# Stepwise substitutions in a minibinder against Operophtera brumata UDP-glucuronosyltransferase

The target is a UDP-glucuronosyltransferase from Operophtera brumata, possibly a single domain of it.

Target sequence: MFLSLLQDLKTFLDKSKYGVIYISFGTNAIPSQLPPEKIQMFVKVFSQLPYDVVWKWDKDELPGRTENIRLSKWLPQSDLLRHSKIKLFITQGGLQSTDEAINAGVPLLAVPLLGDQWYNAEKYVRYTIGKKVEMGTLKEVELKSAIESIIGDERYLSCIVSIFSYSVNKE

Starting minibinder: MSEPPKEKLKRLRRESGQPGKATTEANMVESVAGRSPKKVREEADKLEQEGNTEVANVWREFAQ

Backbone model:
Amino acid sequence: MFLSLLQDLKTFLDKSKYGVIYISFGTNAIPSQLPPEKIQMFVKVFSQLPYDVVWKWDKDELPGRTENIRLSKWLPQSDLLRHSKIKLFITQGGLQSTDEAINAGVPLLAVPLLGDQWYNAEKYVRYTIGKKVEMGTLKEVELKSAIESIIGDERYLSCIVSIFSYSVNKE
Amino acid sequence: MSEPPKEKLKRLRRESGQPGKATTEANMVESVAGRSPKKVREEADKLEQEGNTEVANVWREFAQ
Repeated sequence: MFLSLLQDLKTFLDKSKYGVIYISFGTNAIPSQLPPEKIQMFVKVFSQLPYDVVWKWDKDELPGRTENIRLSKWLPQSDLLRHSKIKLFITQGGLQSTDEAINAGVPLLAVPLLGDQWYNAEKYVRYTIGKKVEMGTLKEVELKSAIESIIGDERYLSCIVSIFSYSVNKE
Repeated sequence: MSEPPKEKLKRLRRESGQPGKATTEANMVESVAGRSPKKVREEADKLEQEGNTEVANVWREFAQ
């Protein structure tokens, strides 16, 4: 069971034509308990994009899910992020997830939910390694634009590599 | 055969007193090279301009 799930994930990633968005709101959030209208907004936006999606999700079903969206209750997040098909990590902005993305060279879109996540999200913008959006006011056009802007602009990849390189050489 | 670039990078970082991040660096460079060899080469050029020529050359090996 576990090994076949990893192989299925690897196959999903390898076959993606345009790349994969990874989305996870961390271990402390139960994503099916987020406001349904916000979840459906993500589903709708993902259905309109050419990217495939891997979504850390707590249930077996997600209404409106299209075939480009793969749900999983458990994911090897650090290993997943190192896969070359991963183009963007949509995250709540936790410290561990931020470090894992930087260490894998994956740009970020922060959707802060609690705690210090807003502080981490500000760093994405400041260093041009990602963007941030606010769940409470987020609209479809803004979400789609944020995703396309990060993936379509090579500055985000360049800046995340430079931030990492700077940290290694100064420390 | 020649030393793999991951091992070369770990050795250089150990010799320069920066061994603690060497594995993370090697994994990151390998991952980015799979996405964009061009970006790895561009950062290697910056590393060389800053005086890190040996590290820069190993980064370029990942991008080959």

Nothing here was measured in an experiment: all structures and binding effects are computational predictions.

## Step 1: M28F and E42T

Together, M28F in binder helix 2 and E42T in helix 3 were predicted to be harmful. Met28 had rested against the target's Asn103 and Phe164, while Glu42 only grazed its Ser158. The variant could not be placed reliably on the target, so neither substitution could be blamed individually. The starting design remained the running best.

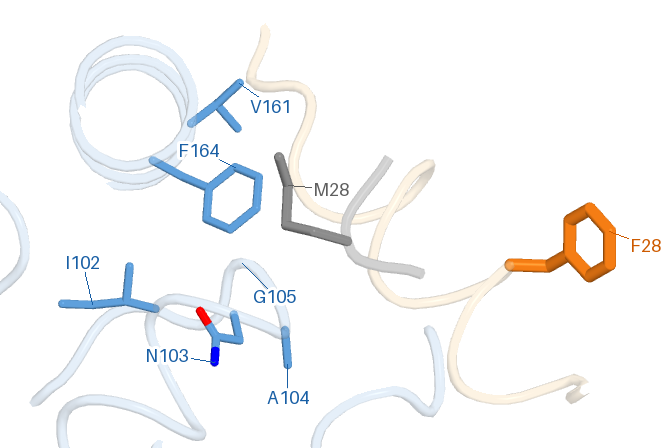
M28F overlaid on the earlier pose near target Asn103, Val161 and Phe164, with the old side chain gray, the new one orange and target residues blue. In every panel, a dashed line is a polar contact in that particular model; the description keeps to bonds found in a majority of the models.

## Step 2: P19A

With P19A, in a binder loop, the modelled interface deteriorated, and the substitution was dropped. Pro19 had no persistent target contact, so lost interactions did not explain the variant's uncertain placement. Proline restricts the backbone and may have helped position helix 2.

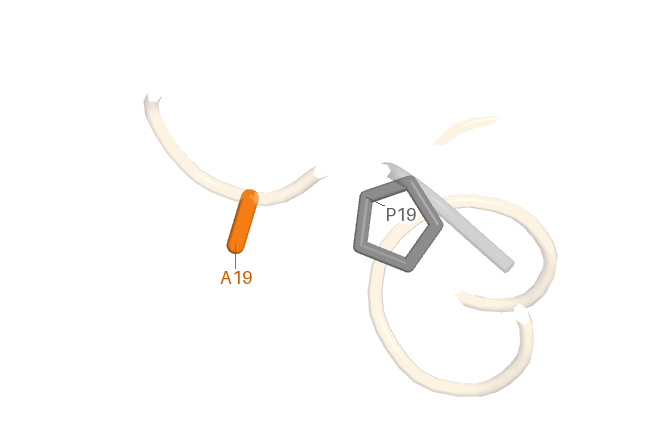
P19A overlaid on the earlier pose, with no target residue near enough to draw.

## Step 3: R35I

R35I, in helix 2, was predicted to be harmful and was not kept. Arg35 had hydrogen-bonded to the target backbone at Leu81, His83, Ile86, Ala104 and Gly105, and lain against Ser84. Arginine can donate hydrogen bonds to several carbonyls at once, whereas the isoleucine side chain donates none. That loss probably explained why no dependable binding mode emerged.

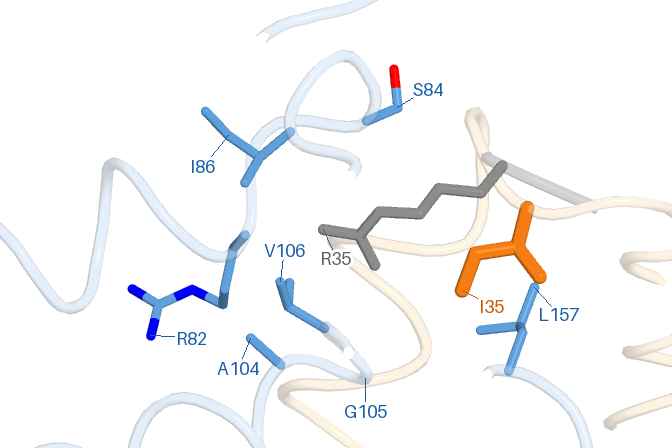
R35I overlaid on the earlier pose near target Ser84, Ile86, Ala104 and Gly105.

## Step 4: E25L

The helix 2 substitution E25L made the modelled interface deteriorate and was discarded. Glu25 had leaned on the target's Phe164 and Val168. Leucine might seem a natural partner for these hydrophobic residues, yet the variant found no convincing placement. The contacts offered no clear reason.

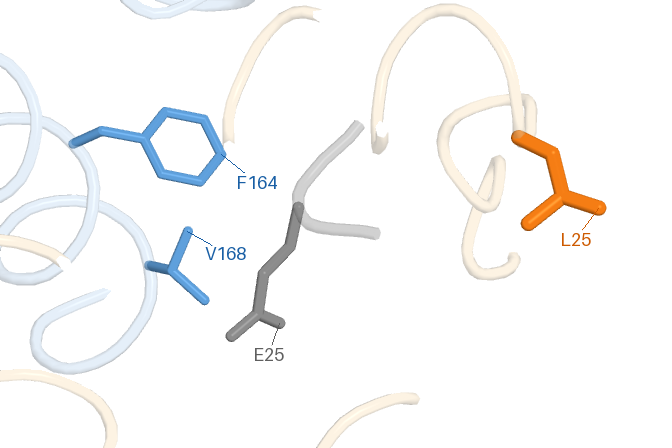
E25L overlaid on the earlier pose beside target Phe164 and Val168.

## Step 5: K21S, R35E and N52Y

K21S and R35E in helix 2, combined with N52Y in a loop, were predicted to be harmful, and none was retained. Lys21 had contacted the target's Val168, and Asn52 had brushed its Asn169. Glutamate at binder position 35 would face backbone carbonyls with a negative charge and no hydrogen to donate. This fitted step 3, although any of the substitutions could have contributed to the uncertain pose.

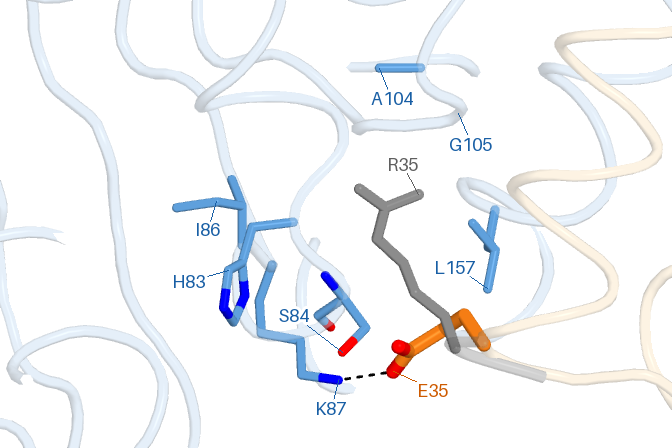
R35E near target His83, Ser84, Ile86, Ala104 and Gly105.

## Step 6: K39Y and L47F

When helix 3 received K39Y and L47F, the modelled interface deteriorated, leaving the running best unchanged. Lys39 had lain along the target's Glu154, Leu157 and Ser158, with a salt bridge to Glu154 and a hydrogen bond to Ser158. Leu47 had only skimmed target Ser165 and Asn169. Tyrosine cannot replace the salt bridge, a plausible reason for the unreliable placement, though the extra bulk of Phe47 may also have mattered.

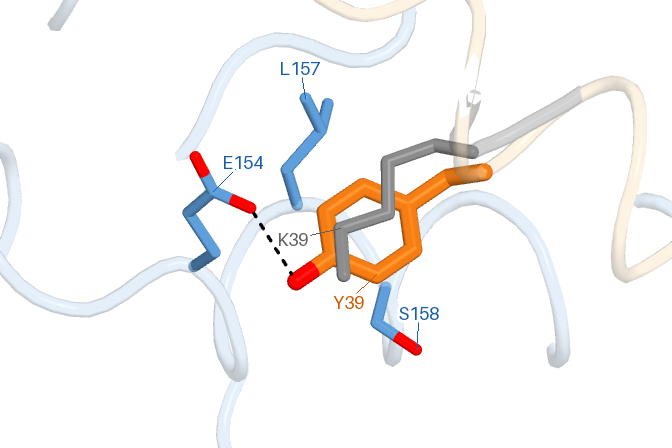
K39Y beside target Glu154, Leu157 and Ser158.

## Step 7: M28F

On its own, M28F was predicted to be very helpful, and the variant became the running best. Phe28 kept methionine's contacts with target Asn103 and Phe164 and also reached Gly105 and Val161. The broad, rigid ring probably filled this largely nonpolar space more completely. The gain came even though binder Glu43 lost its hydrogen bond to target Ser162 and binder Trp59 lost contact with target Val161.

In hindsight, the setback in step 1 pointed to E42T, either alone or through its pairing with Phe28.

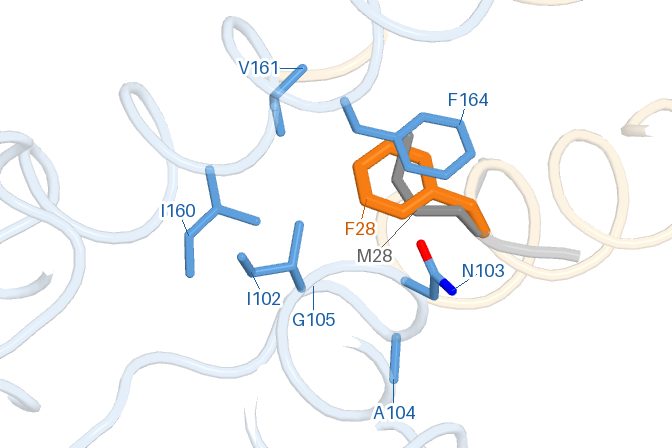
M28F among target Asn103, Gly105, Ile160, Val161 and Phe164.

## Step 8: R13I and F28K

R13I in helix 1 and F28K in helix 2 were together predicted to be very harmful and were rejected. Isoleucine could not reproduce the hydrogen bond from Arg13 to target Asn169. Lysine brought a charge to the spot where Phe28 had met target Val161 and Phe164, and burying a charge is costly. Either effect might have left the pose uncertain.

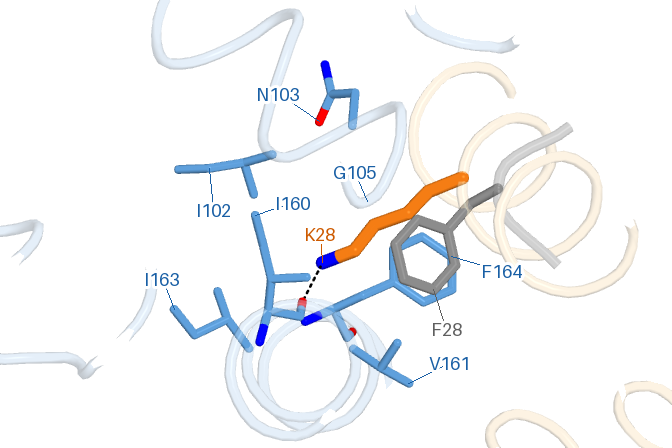
F28K near target Asn103, Gly105, Val161 and Phe164.

## Step 9: K21L, F28S and N52H

With K21L, F28S and N52H, the modelled interface deteriorated sharply, so the running best stood. In that design, Lys21 touched target Val168 and formed a salt bridge with Glu171, which leucine could not make. Serine was probably too small to fill the space left by Phe28, while loop residue Asn52 had made only marginal contact with target Asn169. The variant had no trustworthy pose, and the effects could not be separated.

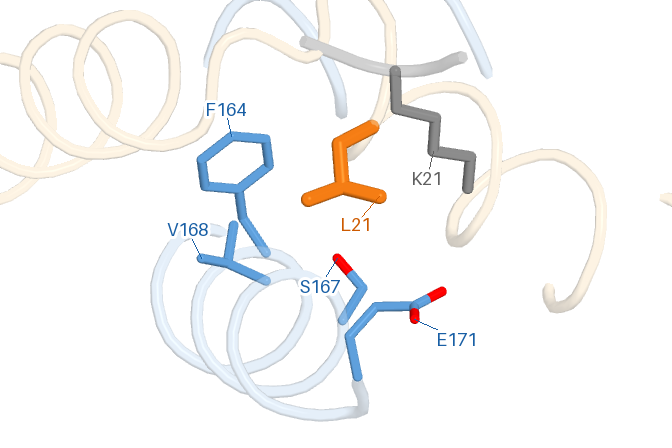
K21L near target Phe164, Ser167, Val168 and Glu171.

## Step 10: N27R

N27R, in helix 2, was predicted to be strongly harmful and was set aside. Asn27 had sat against the target's Arg82, so the substitution could have brought positive charges together. Repulsion was only a tentative explanation, because the variant's position on the target was unresolved.

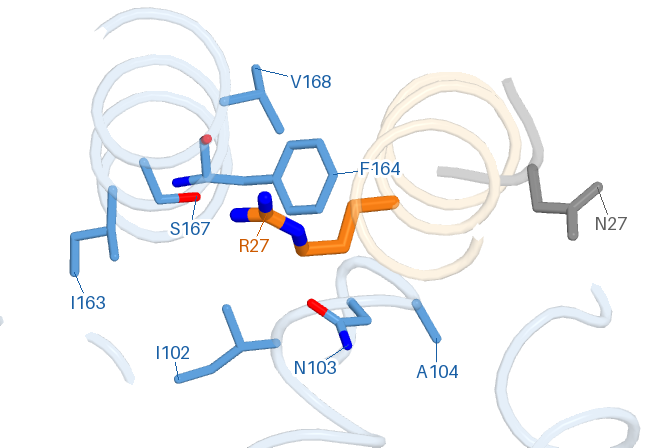
N27R overlaid on the earlier pose, with target Asn103, Ala104, Phe164 and Val168 among the residues drawn.

## Step 11: N27R and S36D

Pairing N27R with S36D, in the loop after helix 2, made the modelled interface improve, and both entered the running best. Arg27 still lay against the like-charged target Arg82 but also formed a salt bridge with Asp79. Asp36, like serine before it, only grazed target Leu157. Elsewhere, binder Trp59 gained contact with target Ser165, binder Thr24 lost contact with target Asn103, and binder Lys39 lost its hydrogen bond to target Ser158.

Comparison with step 10 showed that S36D made the difference when Arg27 was present, so repulsion from Arg82 was not an absolute barrier. The contacts of Asp36 did not reveal why. It may have steadied the loop or offset nearby positive charge, but it was never tried alone.

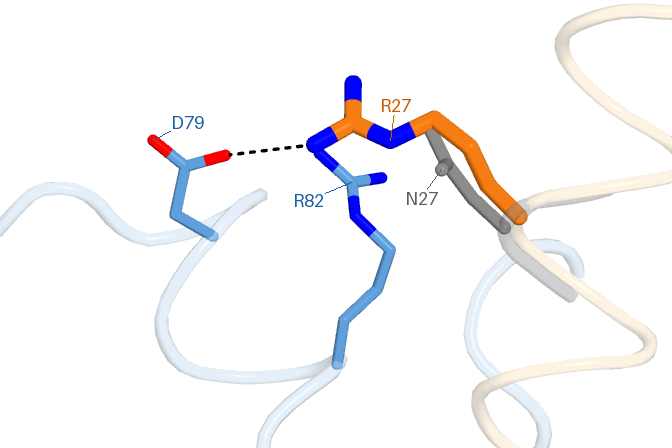
N27R beside target Asp79 and Arg82.

## Step 12: P19A

Tried on the new running best, P19A was predicted to be very harmful and was again dropped. Pro19 still made no lasting contact with the target, yet alanine once more left the placement in doubt. The same direction in both backgrounds supported a role in shaping the binder's loop.

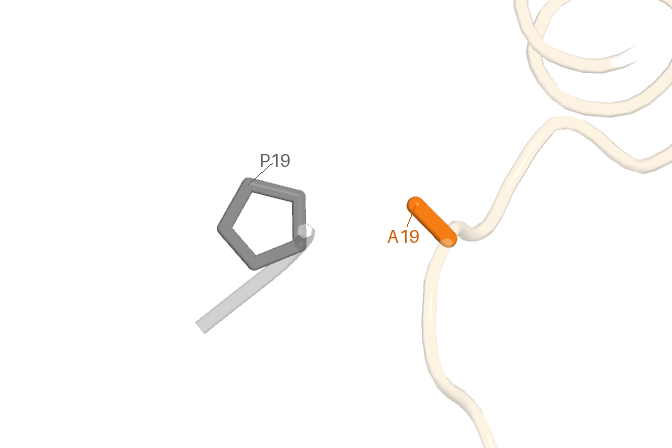
P19A overlaid on the earlier pose, with no target residue within drawing range.

## Step 13: T24S and R27E

After T24S and R27E in helix 2, the modelled interface deteriorated markedly, and neither was kept. Serine lacked the methyl group of Thr24, which had contacted target Phe164. Glu27 might have complemented target Arg82, but it would have replaced the salt bridge to Asp79 with a like-charge pairing. No reliable pose was available to show which effect mattered.

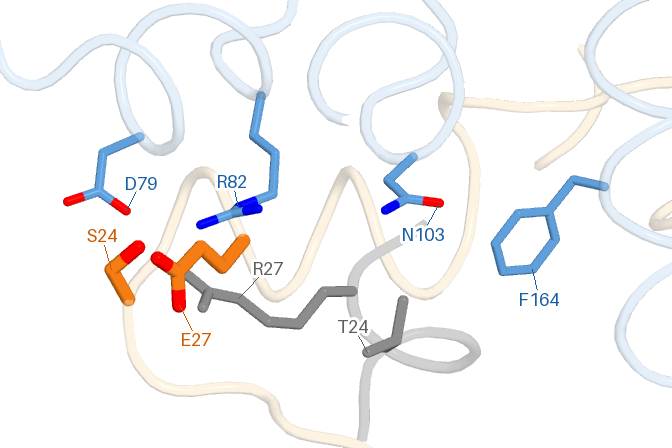
R27E and T24S overlaid on the earlier pose near target Asp79, Arg82, Asn103 and Phe164.

## Step 14: K21R and F28W

The combination of K21R and F28W was predicted to be highly harmful, and the running best stayed. Lys21 had touched target Val168, and Phe28 had nestled among target Asn103, Ile160, Val161 and Phe164. Although both substitutions preserved the general chemistry, the variant did not dock convincingly. Tryptophan may have been too large for the site, but an effect of Arg21 could not be excluded.

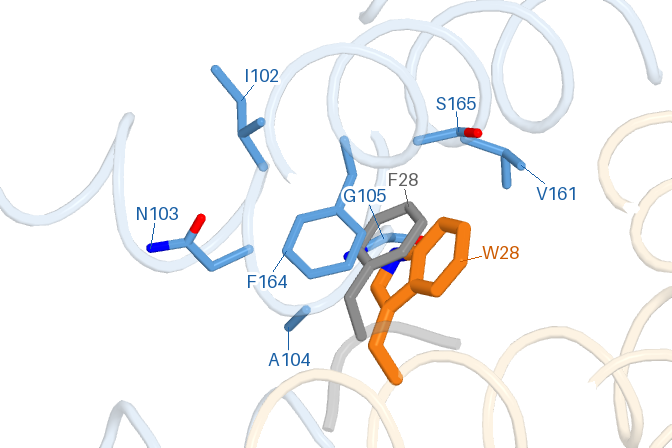
F28W among target Asn103, Gly105, Val161 and Phe164.

## Step 15: T24N, G34Q and E42V

T24N and G34Q in helix 2, with E42V in helix 3, were predicted to be helpful, and all were carried into the running best. Asn24 exchanged threonine's contact with target Phe164 for a hydrogen bond to Asn103. Gln34 only brushed target Ser84, as glycine had, and Val42 lost glutamate's faint contact with target Ser158. Binder Leu47 also settled against target Asn169.

The new hydrogen bond was a plausible benefit, as was glutamine's greater preference for helices compared with glycine. No variant isolated either contribution.

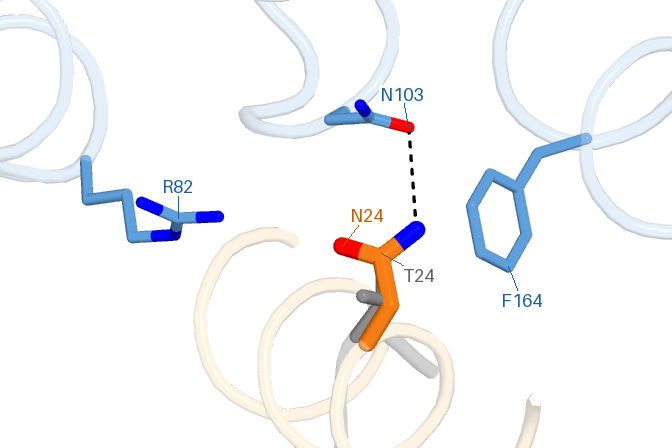
T24N near target Arg82, Asn103 and Phe164.

## Step 16: N24L and L47H

The modelled interface deteriorated greatly with N24L and L47H, which were both discarded. Leucine could not maintain the hydrogen bond from binder position 24 to target Asn103. Histidine put a polar ring where Leu47 had rested against target Asn169. Either change could have accounted for the poorly defined pose.

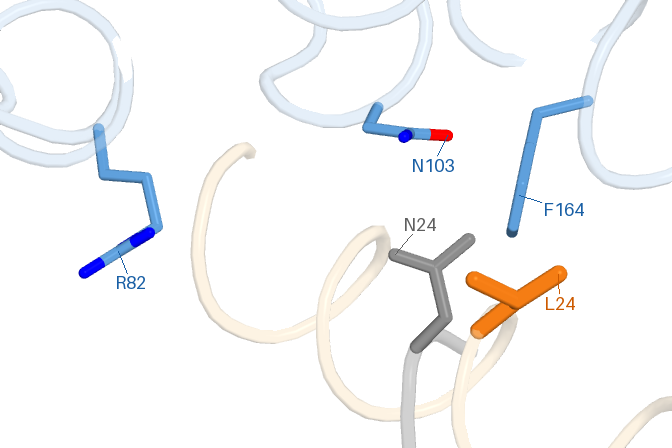
N24L near target Arg82, Asn103 and Phe164.

## Step 17: R13P, E43K and L47F

R13P in helix 1, together with E43K and L47F in helix 3, was predicted to be severely harmful, and the set was rejected. Proline removed the Arg13 side chain that hydrogen-bonded to target Asn169, and it may have distorted the helix. Glu43 had contacted target Val161 and hydrogen-bonded to Ser165, an arrangement that charge reversal could disrupt. Phe47 added bulk next to target Asn169. With the placement uncertain, no single cause could be assigned.

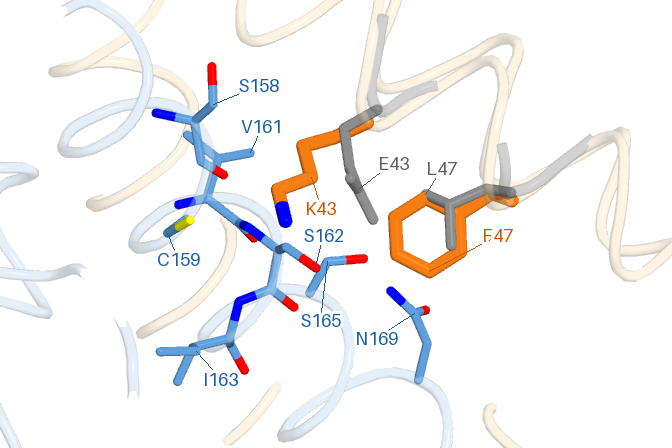
E43K and L47F overlaid on the earlier pose near target Val161, Ser162, Ser165 and Asn169.

## Step 18: R13H, F28V and E50I

With R13H, F28V and E50I, the modelled interface deteriorated steeply, and the running best was retained. The shorter histidine may not have reached target Asn169, and valine would cover less of target Ile160, Val161 and Phe164 than Phe28 had. Glu50, in helix 3, had no consistent target contact. The variant lacked a dependable pose, so these explanations remained inferences.

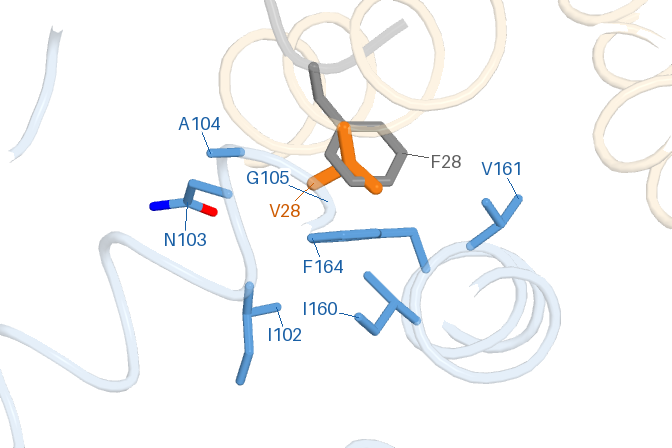
F28V among target Asn103, Ile160, Val161 and Phe164.

## The resulting design

The best design overall came from step 15 and carried T24N, N27R, M28F, G34Q, S36D and E42V. Its interface was modelled with confidence and was predicted to be far better than that of the starting design.

Final sequence: MSEPPKEKLKRLRRESGQPGKATNEARFVESVAQRDPKKVRVEADKLEQEGNTEVANVWREFAQ

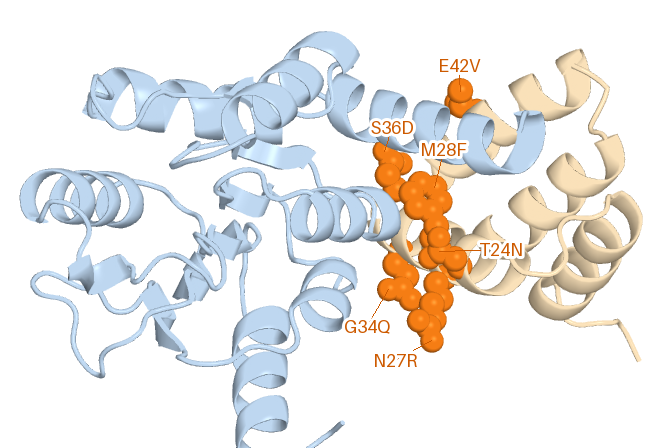
The whole final complex, with the target pale blue, the binder pale orange and side chains that differ from the start shown as orange spheres.

## What the predictions favor for this target

The predictions favored an interface carried mainly by binder helices 2 and 3. At binder position 28, they preferred phenylalanine against target Asn103, Ile160, Val161 and Phe164. Variants with lysine, serine, valine or tryptophan there all fared much worse, though each carried other substitutions. At position 35, they favored arginine, hydrogen-bonded to the target backbone at Leu81, His83, Ile86 and Ala104, over isoleucine or glutamate.

Around these positions, the best model used binder Lys39 for a salt bridge to target Glu154. It also had hydrogen bonds from binder Arg13 to target Asn169, Lys21 to the Ser167 backbone, Asn24 to Asn103, Ser31 to the Ala104 backbone and Glu43 to Ser165. Binder Glu25 lay against target Phe164 and Val168, Val32 against Leu157 and Val161, Leu47 against Asn169 and Trp59 against Ser165. Most of these were never varied alone, so the evidence for each was weaker.

Binder Arg27 was favored only alongside Asp36, and its salt bridge to target Asp79 was absent from the final model. The predictions argued against replacing binder Pro19 with alanine, despite its lack of target contacts, and against assuming that a hydrophobic patch calls for a hydrophobic partner, as E25L illustrated.